# Mutating a minibinder against prefoldin subunit beta

The starting design is a 66-residue minibinder aimed at prefoldin subunit beta. Every structure and outcome here is a computational prediction, and none has been tested at the bench.

Target sequence: MRSCRDHGVLEGPPLPKAMSELERLQVVVGEVQTARQQVATVRNQVAELEGTIAAVEGQPEGLALHRHLGGVLIEVGDREGLISDLKTSHARLQEHLKRLTEHEARLIEAYETMRKDIEGSA

Starting binder: GSGFSIRAVARDGKILFLIETSFGIIAFQMPSRRQARRWIDSIKYPEIRRELRRAFREYERRYRRQ

Backbone model:
């Protein structure tokens, strides 16, 4: 007489697809949150550069302007060079911000698609 | 103000505005309160103009003419 009383404990359902999908959804949620933080950080850096450029451009000629280097204030001898460097950094950061924002948008779309798939299979 | 910090202090009979950013500190020296006010009012970027005005008001409160 064979044991036909396998209780199904060892033959329990395979790991639910919904559990694996929920774990993947949680990973994507983390990626979205990271992308949002990166966007916010770079957006703040862009704003800092824009405000700083405006302050330097608005300063009357002949007045002292200093940079803090190694714990010491050093007079800026080339004001136009400083403005040029700030504008170059600004353009680079704006391009970086564009790429981060596009990445965030793609992650949000991936999240929405995964969530709909999980809800549709529940 | 998360990472955009401005202070104003007295130095050698002038006003030193320190703008701290994630890219470092830039210091602007103004020879008088009148010139500081004109400079701040001329800045068209609202956020930094607002923070400069705040720092200038704190400076004026701390260093009242006596």

The binder's third strand pairs with a target strand: I25, A27 and Q29 form backbone hydrogen bonds with target H68, H66 and A64, respectively. Between these rungs, binder F28 rests against target A55, V56, Q59 and L65.

Much of the remaining interface follows a target helix. Binder F4, T21 and S22 gather around its E48, while binder W39, I43, Y45 and I48 cover the stretch from E50 to Q59. Binder F23 lies against target Q45, L49 and L93.

Each round mutates the binder and compares it with the reference, the best design up to that point.

## Round 1: T21E, F23Y, F28V, Q29W

T21 touches target E48, F23 and F28 fill their largely nonpolar sites, and Q29 pairs with target A64. The variant is predicted to bind much more weakly. It has no reliable pose. A carboxylate beside target E48 and the loss of the F28 ring are plausible costs, but the four mutations cannot be separated.

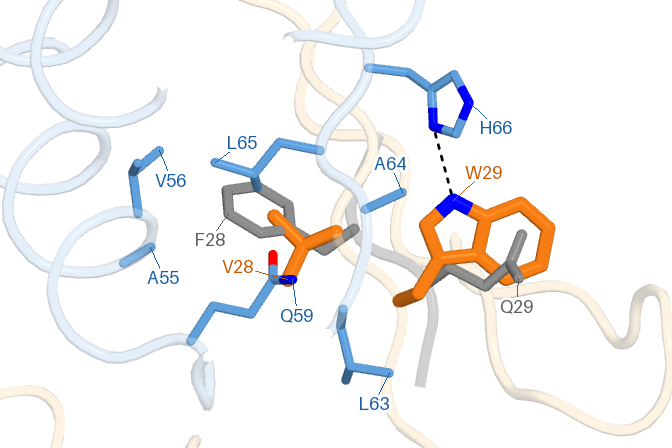
Q29W and F28V near target A55, V56, Q59 and A64, with old side chains gray, new ones orange and target residues blue. These views use one predicted model apiece and draw its polar contacts as dashes; the text follows the consensus of the predictions, so the two can differ.

## Round 2: I26M, F28W, Y45W, I48Y

I26 and F28 both contact target L65. Y45 and I48 cover target G51, and Y45 also hydrogen-bonds to target E50. Predicted binding is far weaker, and the binder's placement becomes uncertain. Three larger aromatics may crowd a close-fitting surface, though no single one can be blamed.

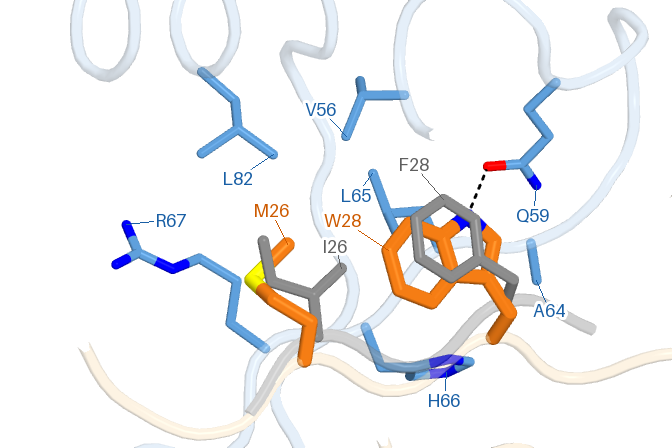
F28W and I26M with target V56, Q59, L65 and R67.

## Round 3: S2A, L18V, S22G, I48T

S2 grazes target N44 and L18 grazes target L73. S22 hydrogen-bonds to target E48, and I48 sits over target G51. This combination is expected to bind much more weakly, with no dependable docking geometry. Removing the S22 hydroxyl deprives the target's carboxylate of a partner, which could be one cost among several.

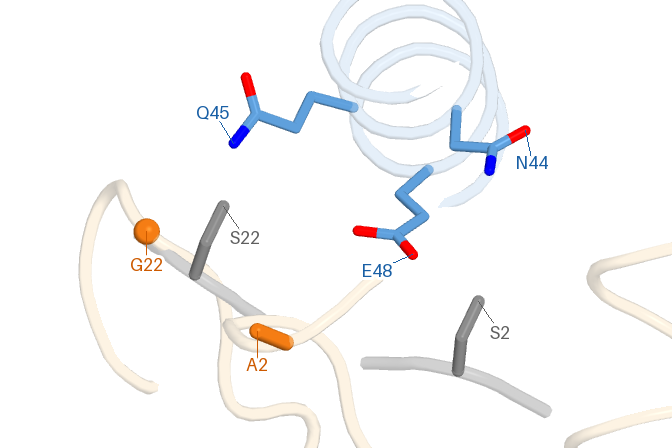
S22G and S2A beside target N44, Q45 and E48.

## Round 4: L18I

L18, on the binder's second strand, only brushes target L73. With isoleucine, the design is predicted to bind more weakly. I18 makes no lasting target contact. So marginal a loss hardly explains the result; the different branching might disturb the binder's own packing.

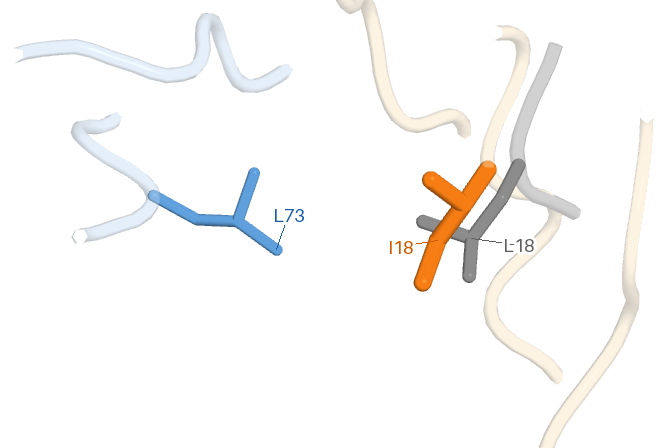
L18I near target L73.

## Round 5: I43V

Loop residue I43 lies against target A54 and A55. Shortening it gives weaker predicted binding. V43 still reaches both alanines, but binder W39 stops packing against target A55. The cost may therefore be indirect, arising through a neighbor.

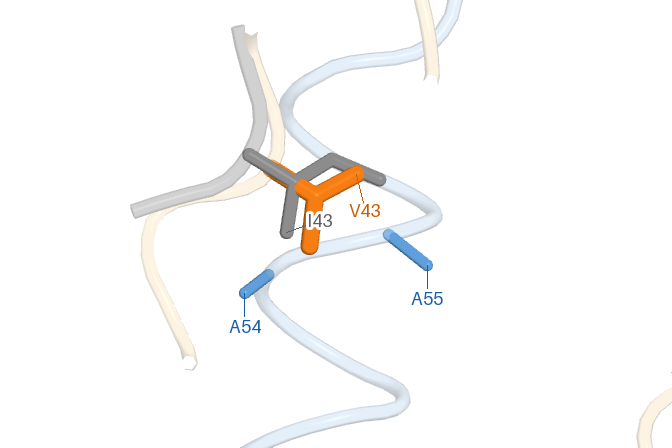
I43V beside target A54 and A55.

## Round 6: F4L

F4, near the binder's N-terminus, leans on target E48. The leucine variant is modelled to bind more weakly, and its position on the target is no longer well defined. A broad ring may cover the glutamate's methylene groups, or brace the nearby binder loop, better than leucine can.

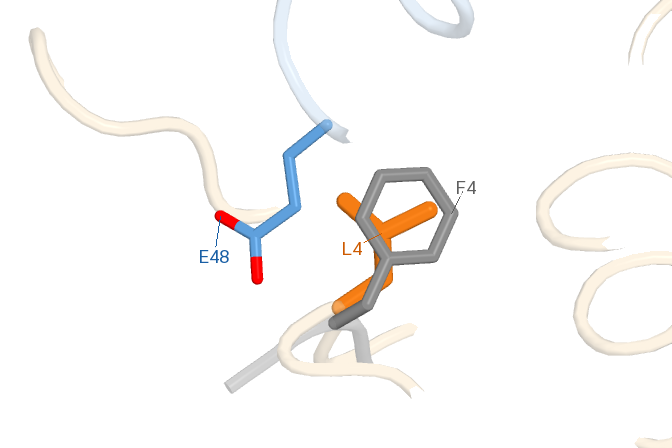
F4L next to target E48.

## Round 7: I25A, F28Y, Q29R, M30I

All four positions lie on the pairing strand. I25 contacts target H68, F28 sits between the target's helix and strand, Q29 pairs with target A64, and M30 touches target Q59 and L63. Binding is predicted to be far weaker, and no trustworthy pose emerges. Every F28 replacement so far has accompanied a large predicted loss, suggesting a snug site, but each came with other mutations.

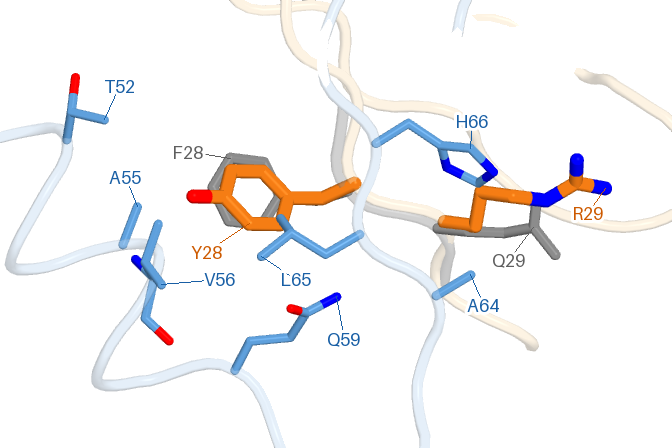
F28Y and Q29R, laid onto the earlier design's pose, with target T52, A55, V56, A64 and H66.

## Round 8: L18W, Q29F, I43M, I48Q

L18 skims target L73, Q29 pairs with target A64, I43 covers target A54 and A55, and I48 covers target G51. The variant is computed to bind much more weakly. Without a credible pose, the cause stays open: added bulk around the strand pairing and lost nonpolar cover on the helix are both candidates.

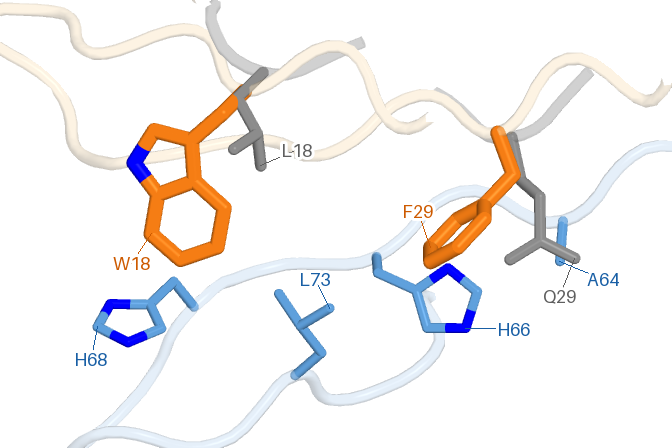
Q29F and L18W near target A64, H66, H68 and L73.

## Round 9: W39F

W39, in the binder's first helix, donates a hydrogen bond to the backbone of target A55 and presses against A55, G58 and Q59. Phenylalanine is predicted to bind more tightly, and this variant becomes the reference.

F39 keeps target G58 and Q59 but gives up A55. Binder M30 loosens its hold on target Q59, while the backbone of binder Q29 gains a hydrogen bond to that residue. The smaller ring may let Q59 settle against the binder's strand, outweighing the lost indole bond.

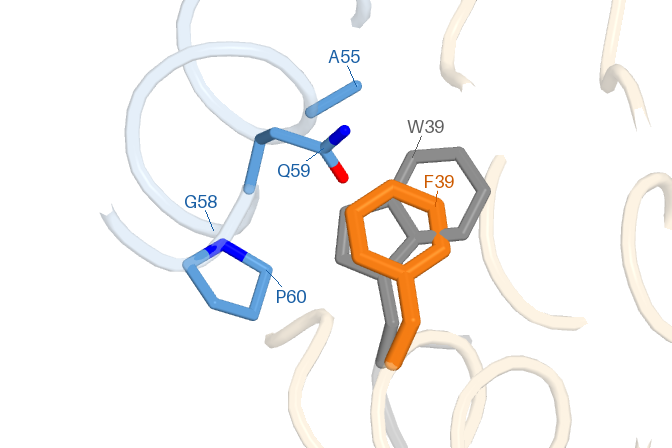
W39F with target A55, G58, Q59 and P60.

## Round 10: Y45H

In the current reference, loop residue Y45 rests on target E50 and G51. Histidine tightens predicted binding, so Y45H is carried forward alongside W39F.

H45 retains both contacts and adds target A54, while binder Q35 now meets target L63. Glycine and alanine leave this face of the target helix low and flat, and a compact ring probably lies closer to it.

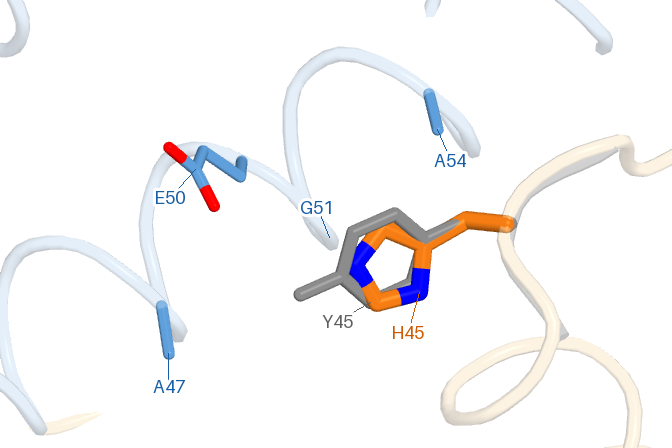
Y45H against target A47, E50, G51 and A54.

## Round 11: I19L

I19, on the second strand, is only just within reach of target A55. Predicted binding is essentially unchanged, and the reference keeps isoleucine. L19 meets target T52, but binder H45 loses target E50, so gain and loss may cancel.

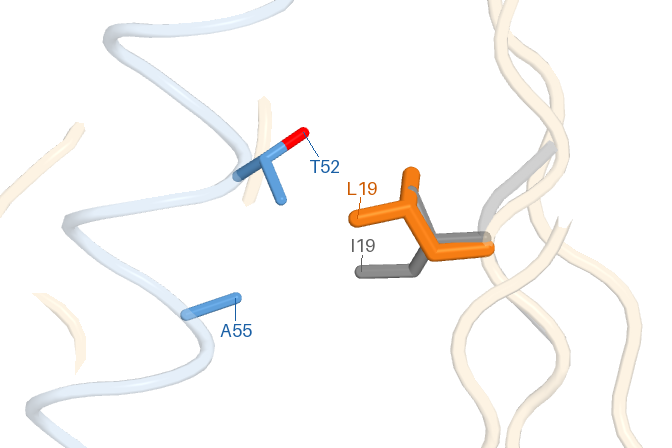
I19L near target T52 and A55.

## Round 12: F39W

F39 contacts target G58 and Q59, and this mutation restores the original tryptophan with H45 now present. The design is predicted to bind more weakly, so F39 stays.

W39 recovers its hydrogen bond and packing with target A55, and binder F4 and M30 gain contacts too. However, the Q29 backbone bond to target Q59 disappears, as do the contacts of Q35 with target L63 and H45 with target A54. This mirrors round 9 and suggests that, in these surroundings, the indole disrupts a more favorable arrangement.

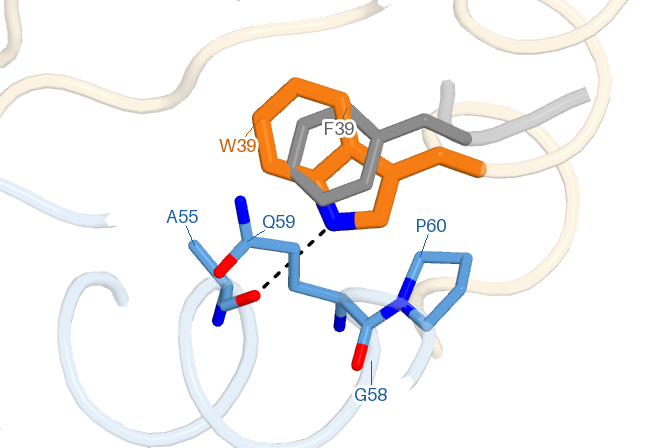
F39W with target A55, G58, Q59 and P60.

## Round 13: S2P, Q29E, M30Q, F39W

S2 has no persistent target contact. Q29 uses its backbone to bond with target Q59 and A64, M30 skims target Q59 and L63, and F39 rests on target G58 and Q59. Together, the four mutations are predicted to bind more tightly, and all enter the reference.

P2 meets target A47. E29 keeps the backbone bonds and adds packing and a hydrogen bond with target H66, a natural partner for a carboxylate. Q30 hydrogen-bonds to target Q59. W39 bonds to the backbone of target A55 and now packs only against G58. Binder A27 also gains packing with target H66, and I43 with target A54 and A55.

Since F39W alone weakened predicted binding, the gain presumably depends on the other three mutations, whose shares are unknown. Notably, the indole bond and the backbone bond to target Q59 now coexist.

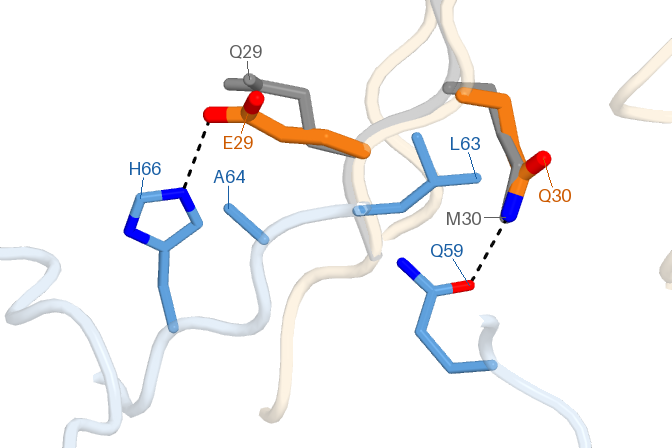
Q29E and M30Q with target Q59, L63, A64 and H66.

## Round 14: I48L

I48, in the binder's second helix, covers target G51. Leucine is predicted to bind about as tightly and is not adopted. L48 makes the same contact, suggesting that either aliphatic shape can cover this glycine.

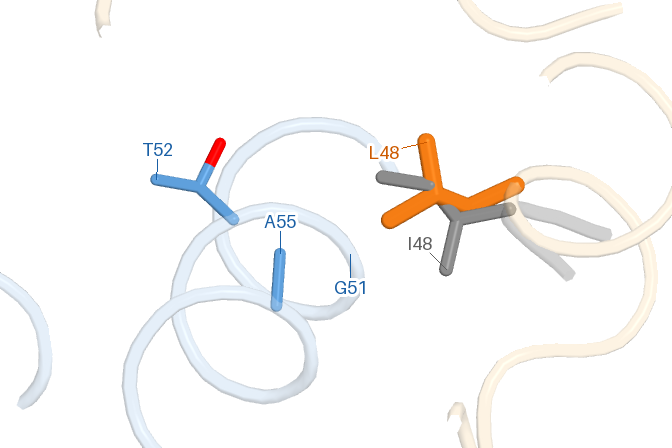
I48L near target G51, T52 and A55.

## Round 15: G24Q

G24 sits in the loop before the pairing strand, with no regular target contact. Adding glutamine makes little difference to predicted binding, and glycine stays. Q24 only grazes target R67 and L86, probably too lightly to matter.

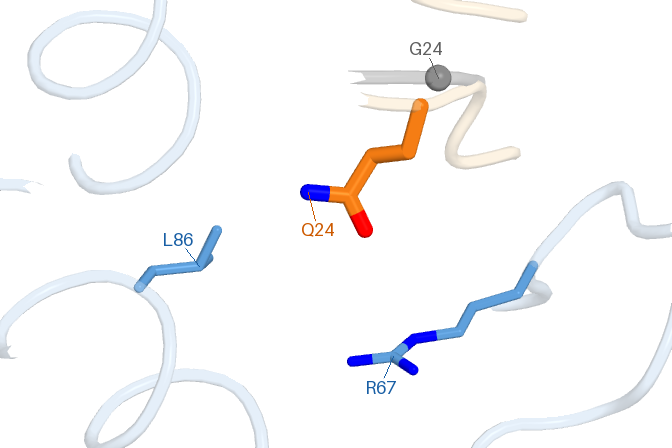
G24Q near target R67 and L86.

## Round 16: A27G

A27 pairs with the backbone of target H66 and packs against target H66 and L73. The variant is expected to bind about as well, leaving the reference unchanged. G27 keeps the backbone pairing but loses the packing. Elsewhere, binder L18 closes on target L73 and the backbone of binder G3 bonds to target E48, perhaps compensating for the missing methyl group.

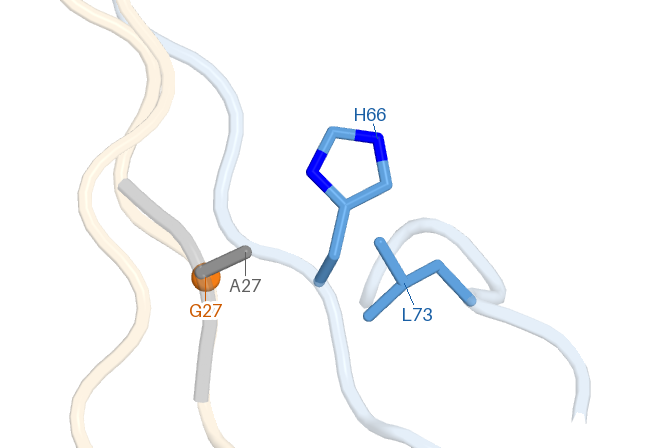
A27G beside target H66 and L73.

## Round 17: K44D

Loop residue K44 makes no sustained contact with the target. Reversing its charge leaves predicted binding much the same, and lysine is retained. D44 also stays clear of the target, which likely explains the indifference.

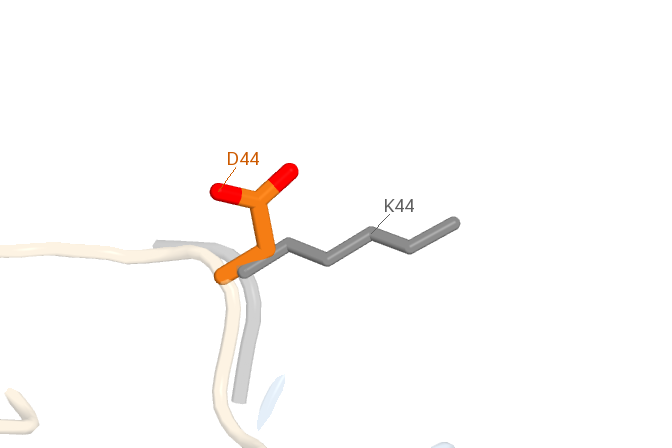
K44D, with no target residue close enough to be drawn.

## Round 18: I43V

I43 again lies against target A54 and A55, now in a binder carrying the mutations from rounds 10 and 13. This time valine has no clear effect on predicted binding, and I43 stays. V43 keeps both contacts. The W39 packing on target A55 that was lost in round 5 is already absent here, which may explain the different outcome.

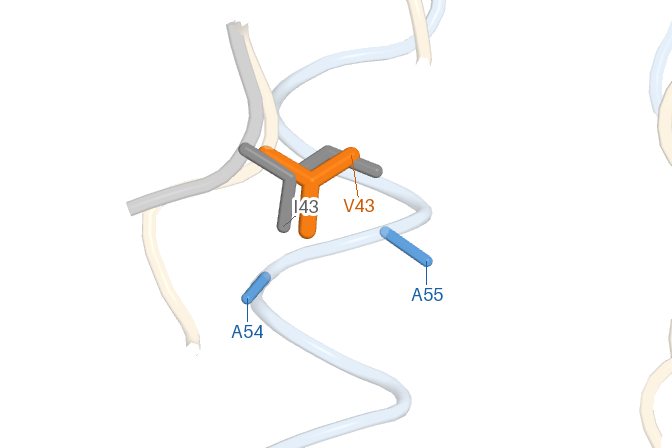
I43V alongside target A54 and A55.

## The best design

The best design is the round 13 variant, which differs from the start by S2P, Q29E, M30Q and Y45H. It is predicted to bind far more tightly than the starting design, and its interface is modelled with confidence.

Final binder: GPGFSIRAVARDGKILFLIETSFGIIAFEQPSRRQARRWIDSIKHPEIRRELRRAFREYERRYRRQ

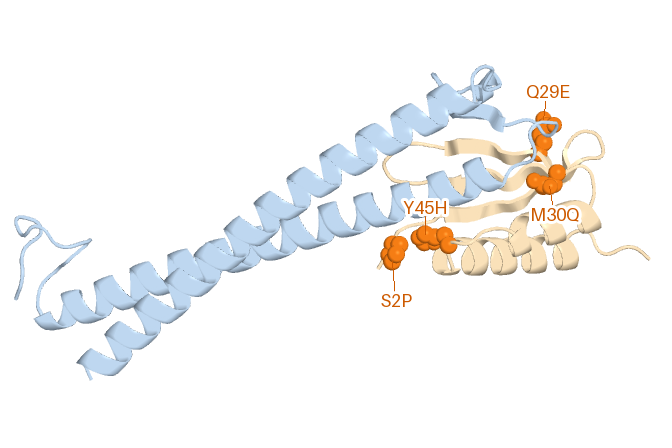
The whole final complex, with the target pale blue, the binder pale orange and side chains that differ from the start as orange spheres.

## What this target wants

The predictions favor a binder strand that pairs through positions 25, 27 and 29 with target H68, H66 and A64. Phenylalanines at binder 23 and 28 fill the nonpolar sites around target L49 and V56, although neither was tested alone. At the strand's end, the favored combination is polar, with binder E29 meeting target H66 and Q30 meeting target Q59.

Along the target helix, the predictions favor phenylalanine at binder 4 and a hydrogen-bonding serine at 22 beside target E48. The flat patch at target G51, A54 and A55 suits a compact histidine at binder 45 and aliphatic residues at 43 and 48. Position 39 is aromatic throughout, but the preferred ring depends on context: phenylalanine fares better beside Q29 and M30, while tryptophan works in company with P2, E29 and Q30.

The predictions argue against F4L and L18I, and against replacing several well-packed residues at once, especially in sets that include F28. The substitutions tried singly at binder 19, 24, 27 and 44 offer no clear predicted gain.